# Reading a minibinder's interface with MenX

A tryptophan closes the target's sequence, at the tip of a short strand beside a helix bearing leucines and glycines. The target is MenX, a menaquinone biosynthesis related protein from Cystobacterineae, and its partner is a 64-residue minibinder.

Target sequence: MVRQMVVMGIVAMGVTAWAAESSPPPSKPQGPSPSRSGHLPINGLKLYYEVYGELGKSKTAPLLLIPGAFLSTDSMKPWVAAFAAKRSVIVFDQQGHGRTADTSRKMSYEQFGDDAAALLRALKVERADVMGYSQGGGVALQLALRHPTLVNSLW

Starting binder: MEFTIRGFVDYVMENYVSAHLKKESVTDEFVRWRAVLVDPRGRRHFYEVLLYRNGRIRMTPAPQ

Co-folded model of the target and the binder:
């Protein structure tokens, strides 16, 4: 995809009388939009998260998606699209990834598990099903070990 | 079989295409999970997984 067209790069839009030549821009990716997103203070981070669907409206526990190393909420969009039609989905950026700024805090599976727990608690989620991609699986196991009441199942 | 958490993740990723662990019980020593692991040929393998407080994992075959 031609990235320069999507961003605020439209700044130069007045210059490009080429709207006609720039035939209909490519369809933007079609996926669900989050019902809630932003940053929360989590264990000293400004942790970026997204919620799809409504928390607390269903007997089915929300699904927490934990990205792997070097991945972000943007990378998880296909997974969100697969699940969000049927259940609430929560996804977030780990420390130093995507929209969550790094700090001097040491990174570890244990700490990331505690961050996930704190996020769930801040969102008033009492139990979640948790899916971890790649290294996110280690985080999911630490979450389950350190905060067992918050985890209903692991995928 | 016994693993660290990292070793378990690596093992599952090397040998299976999906895993689902459902919490069965929590004791003072471990969390007990019933696991269904699906291999690359689509076959389902059933295990008991014990996740110990020190981060060690013991996986043993279990009936469906």
């Amino acid at each position: 995809m031609v990235r320069q067209m999507v961003v605020m790069g439209i700044v130069a839009m007045g210059v490009t009388a080429w709207a006609a030549e720039s035939s209909p821009p490519p369809s933007k990716p079609q996926g669900p939009s989050p019902s809630r997103s932003g940053h929360l203070p989590i264990n000293g981070l400004k942790l970026y998260y997204e919620v799809y669907g409504e928390l607390g409206k269903s007997k089915t526990a929300p699904l927490l998606l934990i990205p792997g190393a070097f991945l972000s909420t943007d990378s998880m969009k296909p997974w969100v699209a697969a699940f969000a039609a049927k259940r609430s989905v929560i996804v977030f950026d780990q420390q130093g990834h995507g929209r969550t700024a790094d700090t001097s805090r040491k990174m570890s599976y244990e700490q990331f598990g505690d961050d996930a727990a704190a996020l769930l608690r801040a969102l008033k989620v009492e139990r979640a099903d948790v899916m971890g991609y790649s290294q996110g699986g280690g985080v999911a196991l630490q979450l389950a070990l350190r905060h067992p009441t918050l985890v209903n199942s692991l995928w | 079989m016994e693993f660290t958490i990292r070793g378990f993740v690596d093992y599952v990723m090397e040998n299976y295409v999906s895993a689902h662990l459902k919490k069965e019980s929590v004791t003072d020593e471990f969390v007990r999970w019933r696991a269904v692991l699906v291999d690359p040929r689509g076959r389902r393998h059933f295990y008991e997984v014990l996740l110990y407080r020190n981060g060690r994992i013991r996986m043993t075959p279990a009936p469906q």

Every structure and binding change here is computed, not measured. Each step edits the working design, the best binder so far. Residues numbered above 100 belong to the target, and the rest to the binder unless stated otherwise.

## The binder's helix and a peripheral loop

Can the Arg53Lys variant out-bind the starting design? Result: No, it is predicted to tie. Both positively charged side chains only graze Leu145 from a loop, and Arg53 stays.

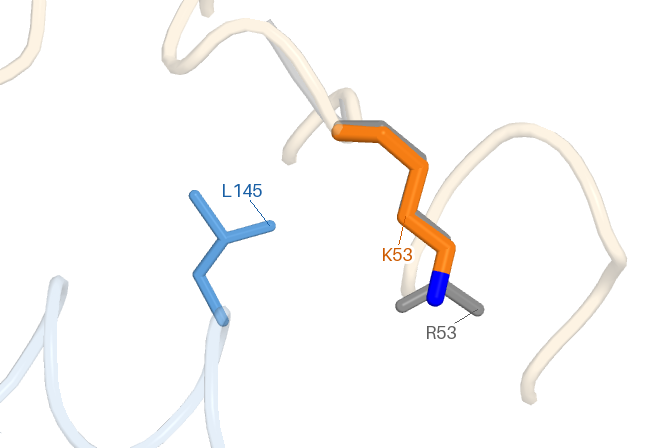
Arg53Lys beside target Leu145, with the old side chain gray, the new one orange and target residues blue. Here and below, any dashes link polar atoms that lie close in one sampled model; some don't hold up in repeat predictions, and the text doesn't count them.

How does Arg6His stack up against the working design on predicted binding? Result: Roughly level. In the helix, arginine brushes Tyr109 and Gln135, while histidine brushes only Tyr109. Ile5 loses Gly138 and Val9 loses Gly137 at no evident cost. Arg6 stays.

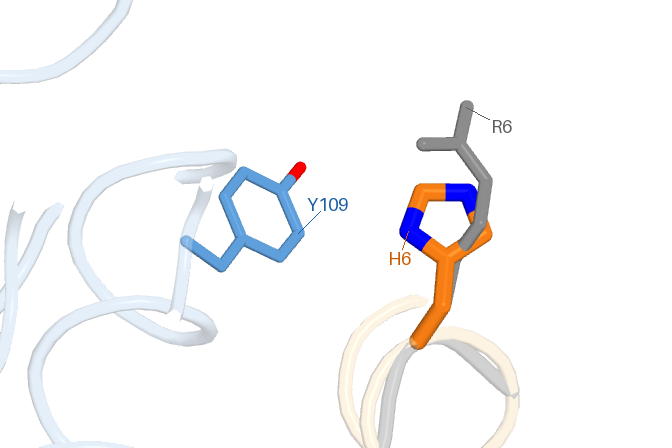
Arg6His near target Tyr109, with the old binder overlaid on the new pose.

What is the net effect of Ile5Thr on modelled binding? Result: A large net gain. Isoleucine lies against Tyr109, Gly138, Leu141 and Gln142, whereas the smaller threonine meets Leu145 in a shifted pose. Along the helix, Arg6 gains a salt bridge to Glu110, Phe8 moves from Leu141 to Leu145, Val9 moves from Gly137 to Gly138, and Met13 leaves Ser134. The benefit may come from this reseating more than from threonine itself. The edit is kept.

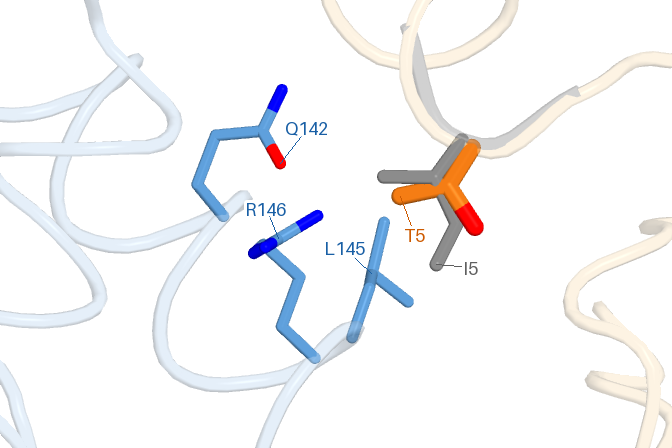
Ile5Thr with target Gln142, Leu145 and Arg146, the old binder overlaid on the new pose.

## The strands and their helical neighbours

Up, down, or flat: predicted binding after Ser18Phe? Result: Flat. On the binder strand that pairs with the target, serine has no lasting contact, while phenylalanine reaches Trp155. His20 also gains a hydrogen bond to the Leu154 backbone. Added contacts do not guarantee improvement, and the edit is set aside.

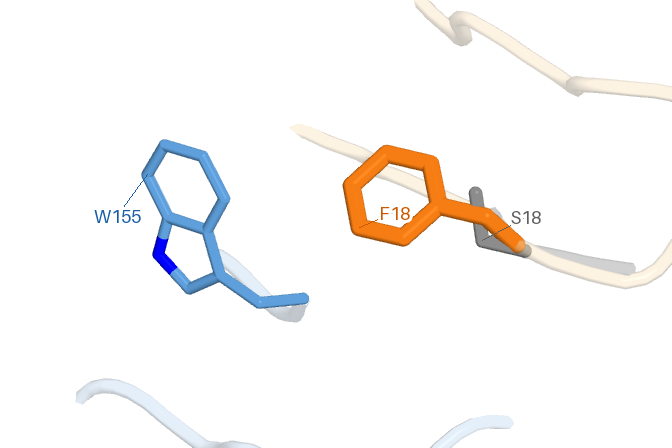
Ser18Phe beside target Trp155.

What is the expected affinity change for Leu21Phe? Result: A decrease. Leucine touches Leu141 and shares a backbone hydrogen bond with Leu154. Phenylalanine keeps both and also leans on Leu154, but Val9 loses Gly138. The ring may be too bulky here, and Leu21 stays.

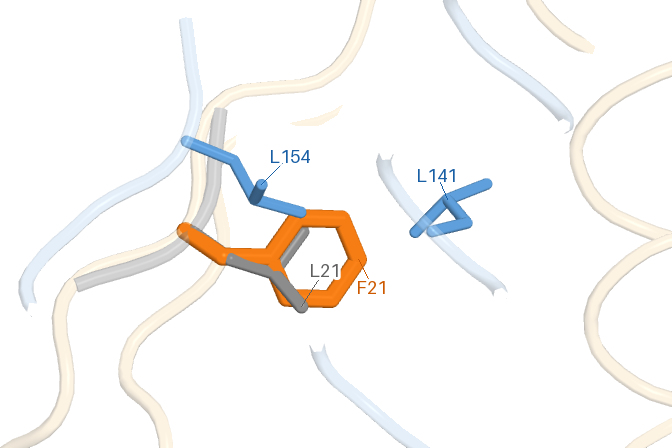
Leu21Phe with target Leu141 and Leu154.

Can Leu51Tyr out-bind the working design? Result: No, it is predicted to fall far short. From the binder's fourth strand, leucine covers Leu145 and Pro148. Tyrosine retains only Leu145, although Arg6 adds packing against Glu110. A long ring with a polar tip probably fits this nonpolar patch poorly, and the edit is dropped.

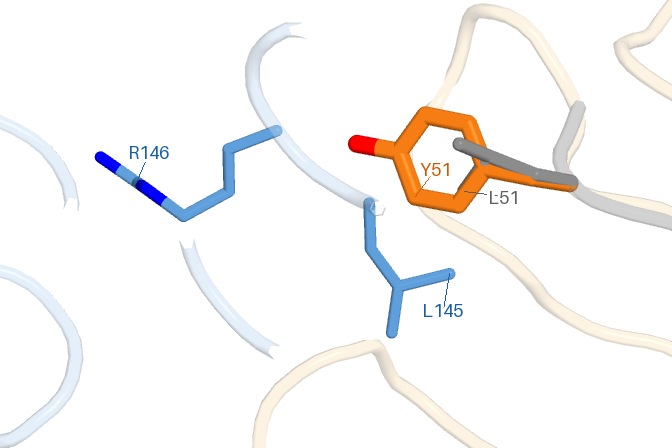
Leu51Tyr with target Leu145 and Arg146, the old binder overlaid on the new pose.

How does Thr5Ile+Ser18Phe compare with the working design on predicted binding? Result: Ahead of it. Isoleucine keeps threonine's contact with Leu145 and adds Arg146, rather than returning to its original partners. Phe18 reaches Trp155, Met13 gains Gly137, Trp33 gains Leu145, and His20 hydrogen-bonds to the Leu154 backbone. Since Ser18Phe alone ties, isoleucine appears to help in this pose, by itself or together with Phe18. Both edits are kept.

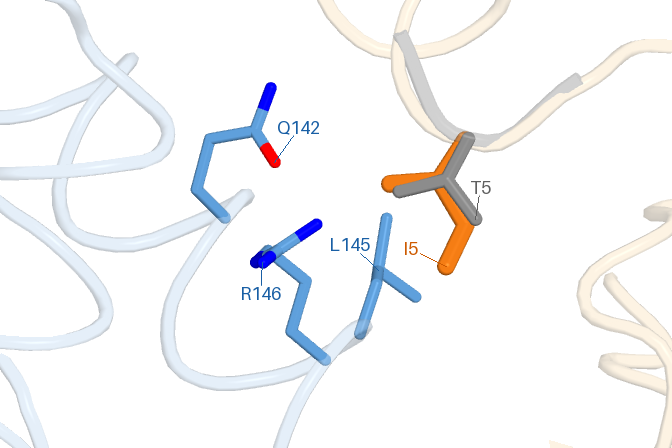
Thr5Ile with target Gln142, Leu145 and Arg146.

What is the net effect of Lys23Asn+Leu51Trp on computed binding? Result: A large net loss. Beforehand, Lys23 hydrogen-bonds to the backbones of Pro148 and Val151 and pairs its own backbone with Asn152, while Leu51 covers Leu145 and Pro148. The variant cannot be placed reliably, so its contacts are unknown and neither edit can be singled out. Both are dropped.

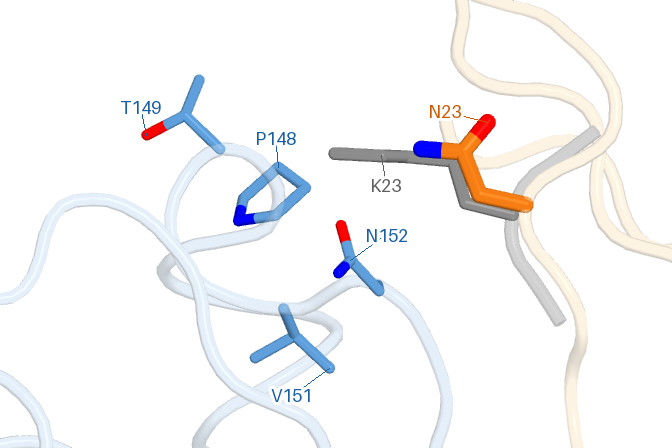
Lys23Asn laid onto the earlier design's pose, with target Pro148, Thr149, Val151 and Asn152.

Up, down, or flat: predicted binding after Leu21Ala? Result: Far down. Leucine now rests against both Leu141 and Leu154, while alanine preserves only the backbone bond to Leu154. Val9, Met13 and Trp33 lose contacts too. With phenylalanine also behind, this position seems to need a medium-sized hydrophobic side chain. Leu21 stays.

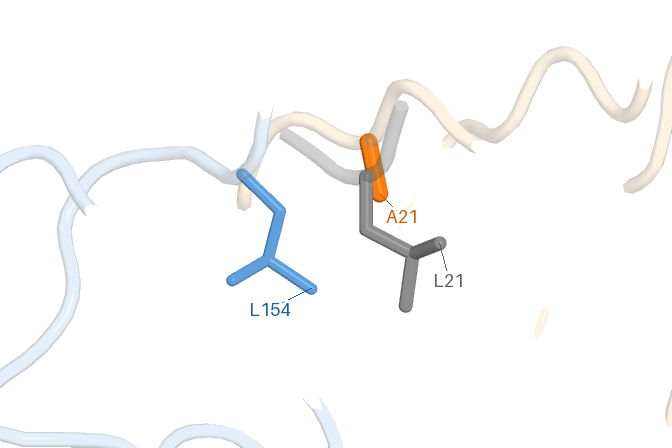
Leu21Ala beside target Leu154, the old binder overlaid on the new pose.

What is the expected affinity change for Ala19Phe? Result: An increase. Alanine, also on the pairing strand, only skims Leu154 and Trp155. Phenylalanine spans Gly137, Leu141 and Trp155, plausibly filling space that glycine's lack of a side chain leaves open. Met13 gains Leu141 and Trp33 gains Leu154, though His20 loses its bond to Leu154. The edit is kept.

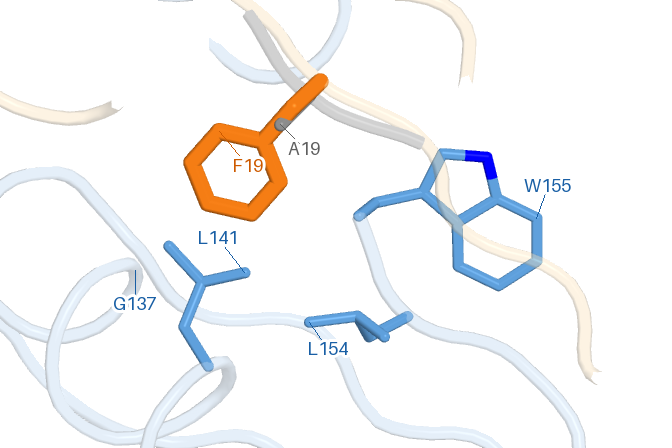
Ala19Phe with target Gly137, Leu141, Leu154 and Trp155, the old binder overlaid on the new pose.

Can Phe19Glu out-bind the working design? Result: No, it is predicted to fall short. Glutamate gives up the ring's packing and merely grazes Leu154 and Trp155, while Val9, Lys22 and Trp33 shed contacts. A charge seems ill suited to this largely nonpolar surface. Phe19 stays.

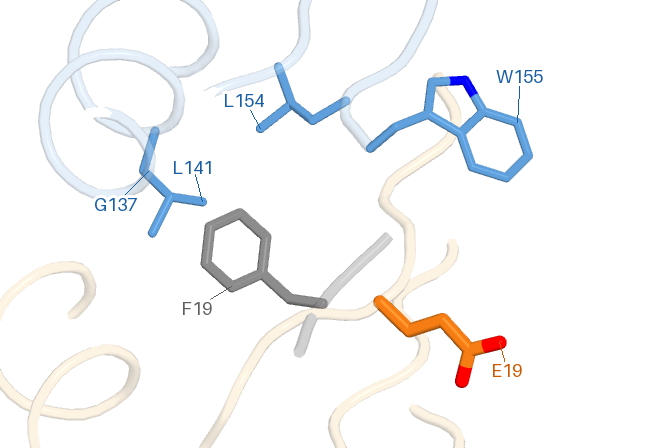
Phe19Glu with target Gly137, Leu141, Leu154 and Trp155.

## Around target Leu141 and Leu145

How does Ile5Val+Val12Phe stack up against the working design on modelled binding? Result: Far behind it. The shorter Val5 keeps Leu145 but loses Arg146, and Phe12 touches Leu141 as valine does. Met13 loses Gly137 and Leu141, and Lys22 loses Ser153. Reduced reach or crowding along the helix could be responsible. Neither edit is kept.

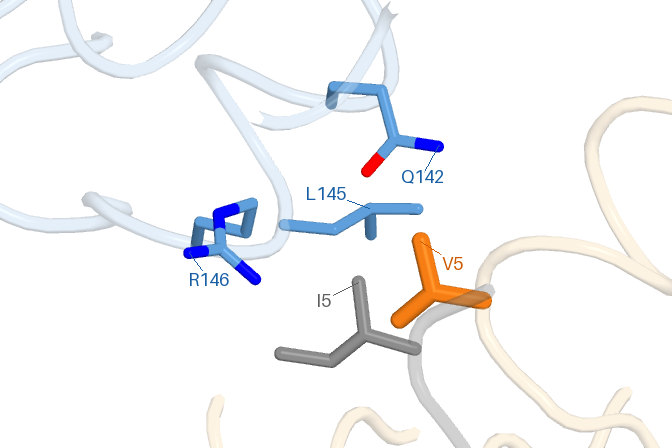
Ile5Val with target Gln142, Leu145 and Arg146.

What is the net effect of Met13Glu+Phe18Ser on predicted binding? Result: A large net loss. Methionine lies across Gly137, Gly138 and Leu141, whereas glutamate just brushes Ser134. Position 18 now lacks a stable contact with either side chain. The pose shifts, moving Ile5 from Leu145 and Arg146 to Leu141 and breaking Arg6's salt bridge. The contacts point toward Met13Glu, but this step does not isolate it. Both edits are dropped.

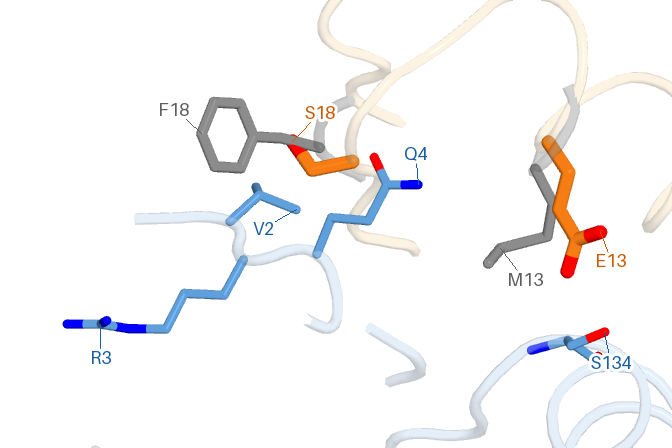
Met13Glu+Phe18Ser with target residues Val2, Arg3, Gln4 and Ser134, the old binder overlaid on the new pose.

Up, down, or flat: computed binding after Phe19Leu+Leu51Gln? Result: Far down. Leu19 keeps Leu141 but trades Gly137 and Trp155 for Leu154. Gln51 still touches Leu145 and hydrogen-bonds to its backbone, yet loses Pro148. Met13 and Leu21 also lose packing. The new bond apparently cannot repay the thinner hydrophobic cover, though each edit's share is unknown. Neither is kept.

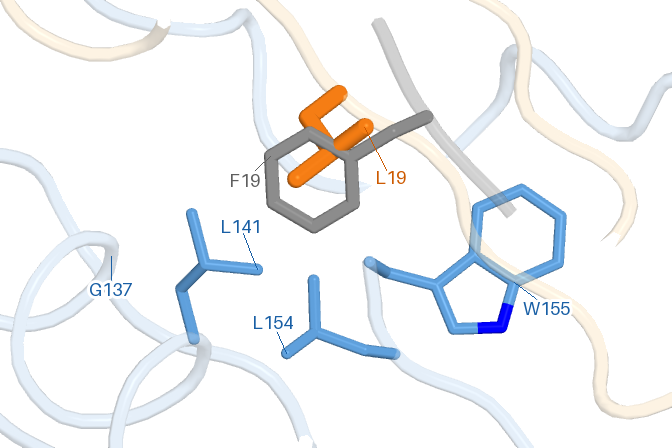
Phe19Leu with target Gly137, Leu141, Leu154 and Trp155.

What is the expected affinity change for Phe8Tyr? Result: A decrease. Either ring reaches from the helix to Leu145, and elsewhere Trp33 loses Leu154. The contacts explain little, although partly burying a hydroxyl could be costly. Phe8 stays.

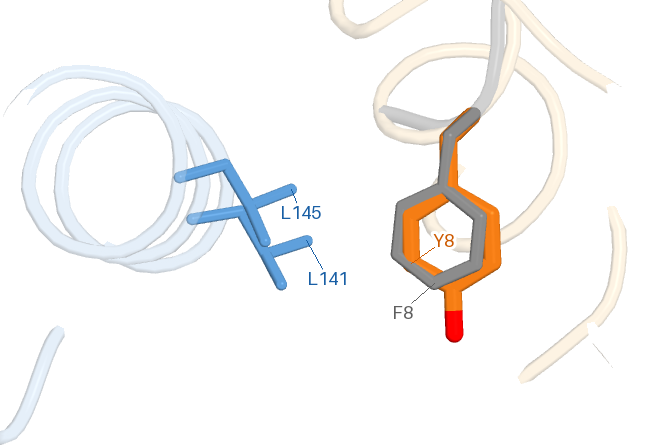
Phe8Tyr with target Leu141 and Leu145.

## The target's exposed backbone and helix face

Can Lys23Glu out-bind the working design? Result: No, it is predicted to fall far short. Glutamate keeps the backbone pairing with Asn152 and finds a salt bridge to Arg127, but cannot donate lysine's hydrogen bonds to the Pro148 and Val151 carbonyls. Lys22 trades Ser153 for a bond to Asn152, and Val9 loses Tyr109. Lysine's bonds seem worth more than the new charge pair, and Lys23 stays.

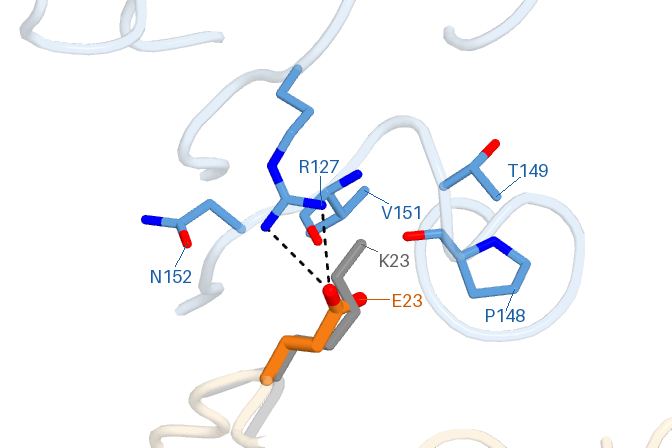
Lys23Glu with target Arg127, Pro148, Thr149, Val151 and Asn152.

How does Phe8Asp compare with the working design on predicted binding? Result: Far behind it. Phenylalanine covers Leu145, while the short, charged aspartate finds no lasting partner. The pose shifts, Val9 moves onto Leu145, Ile5 loses Leu145 and Arg146, and Arg6's salt bridge breaks. A nonpolar ring probably helps seat the helix. The edit is dropped.

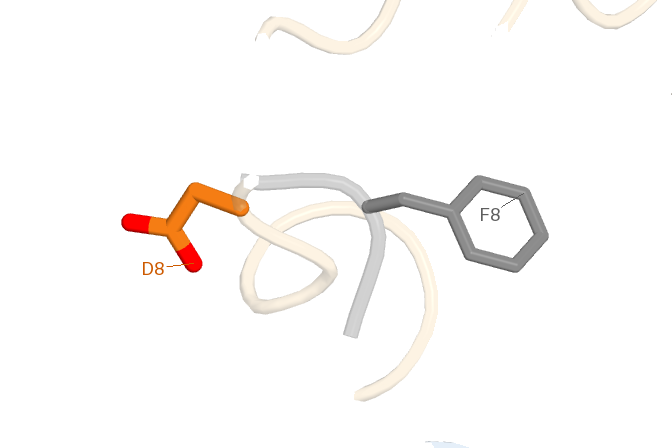
Phe8Asp with the old binder overlaid on the new pose and no target residue near enough to draw.

What is the net effect of Met13Asn on modelled binding? Result: A large net loss. Asparagine holds none of methionine's contacts with Gly137, Gly138 and Leu141. Val9 and Trp33 lose packing, although His20 regains its bond to Leu154. As the glutamate variant also suggests, this shallow patch seems to prefer a long, nonpolar side chain. Met13 stays.

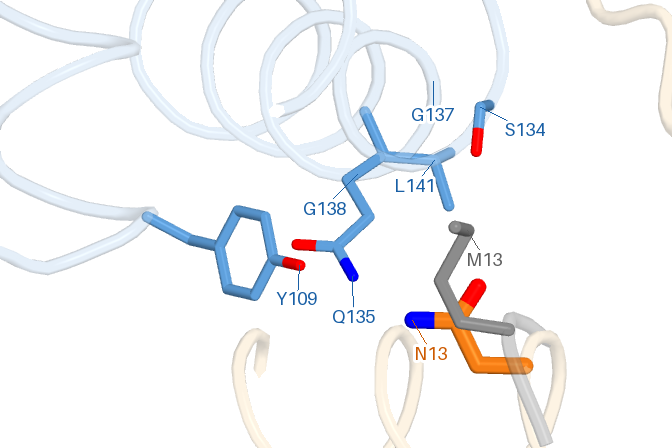
Met13Asn with target Tyr109, Ser134, Gln135, Gly137, Gly138 and Leu141.

## The whole interface

The best design overall is the working design reached with Ala19Phe. Because position 5 returns to isoleucine, it differs from the start only by Ser18Phe+Ala19Phe. It is predicted to bind far better than the start, with a confidently modelled interface.

Final binder: MEFTIRGFVDYVMENYVFFHLKKESVTDEFVRWRAVLVDPRGRRHFYEVLLYRNGRIRMTPAPQ

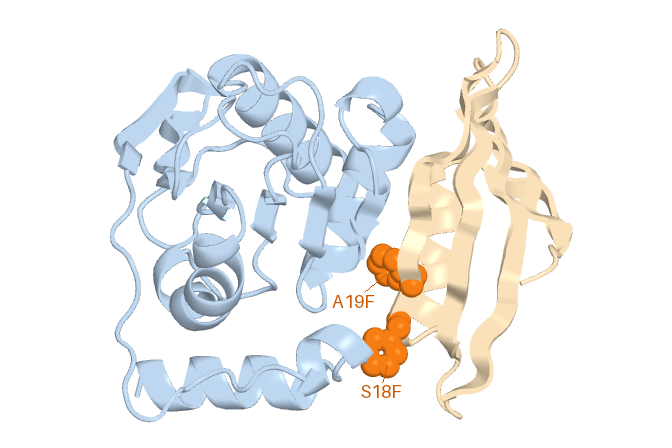
The final complex, with the target pale blue, the binder pale orange and side chains that differ from the start as orange spheres.

The predictions favor a well-fitted hydrophobic cover over the target's helix and strand. On the binder's helix, that means Ile5 and a nonpolar ring at position 8 against Leu145, with Val9 and a long, nonpolar Met13 over the glycine patch and Leu141. On the strands, it means an aromatic Phe19 between Gly137, Leu141 and Trp155, plus leucine-sized side chains at 21 and 51, alongside Trp33. Phe18 has no stable contact in the final complex.

Polar contacts frame this cover: backbone pairing at positions 21 and 23, Lys23 donating hydrogen bonds to target carbonyls, and Arg6 meeting Glu110. The predictions argue against polar or acidic replacements at 8, 13 and 19, charge reversal at 23, shrinking Leu21, and aromatic bulk at 21 or 51.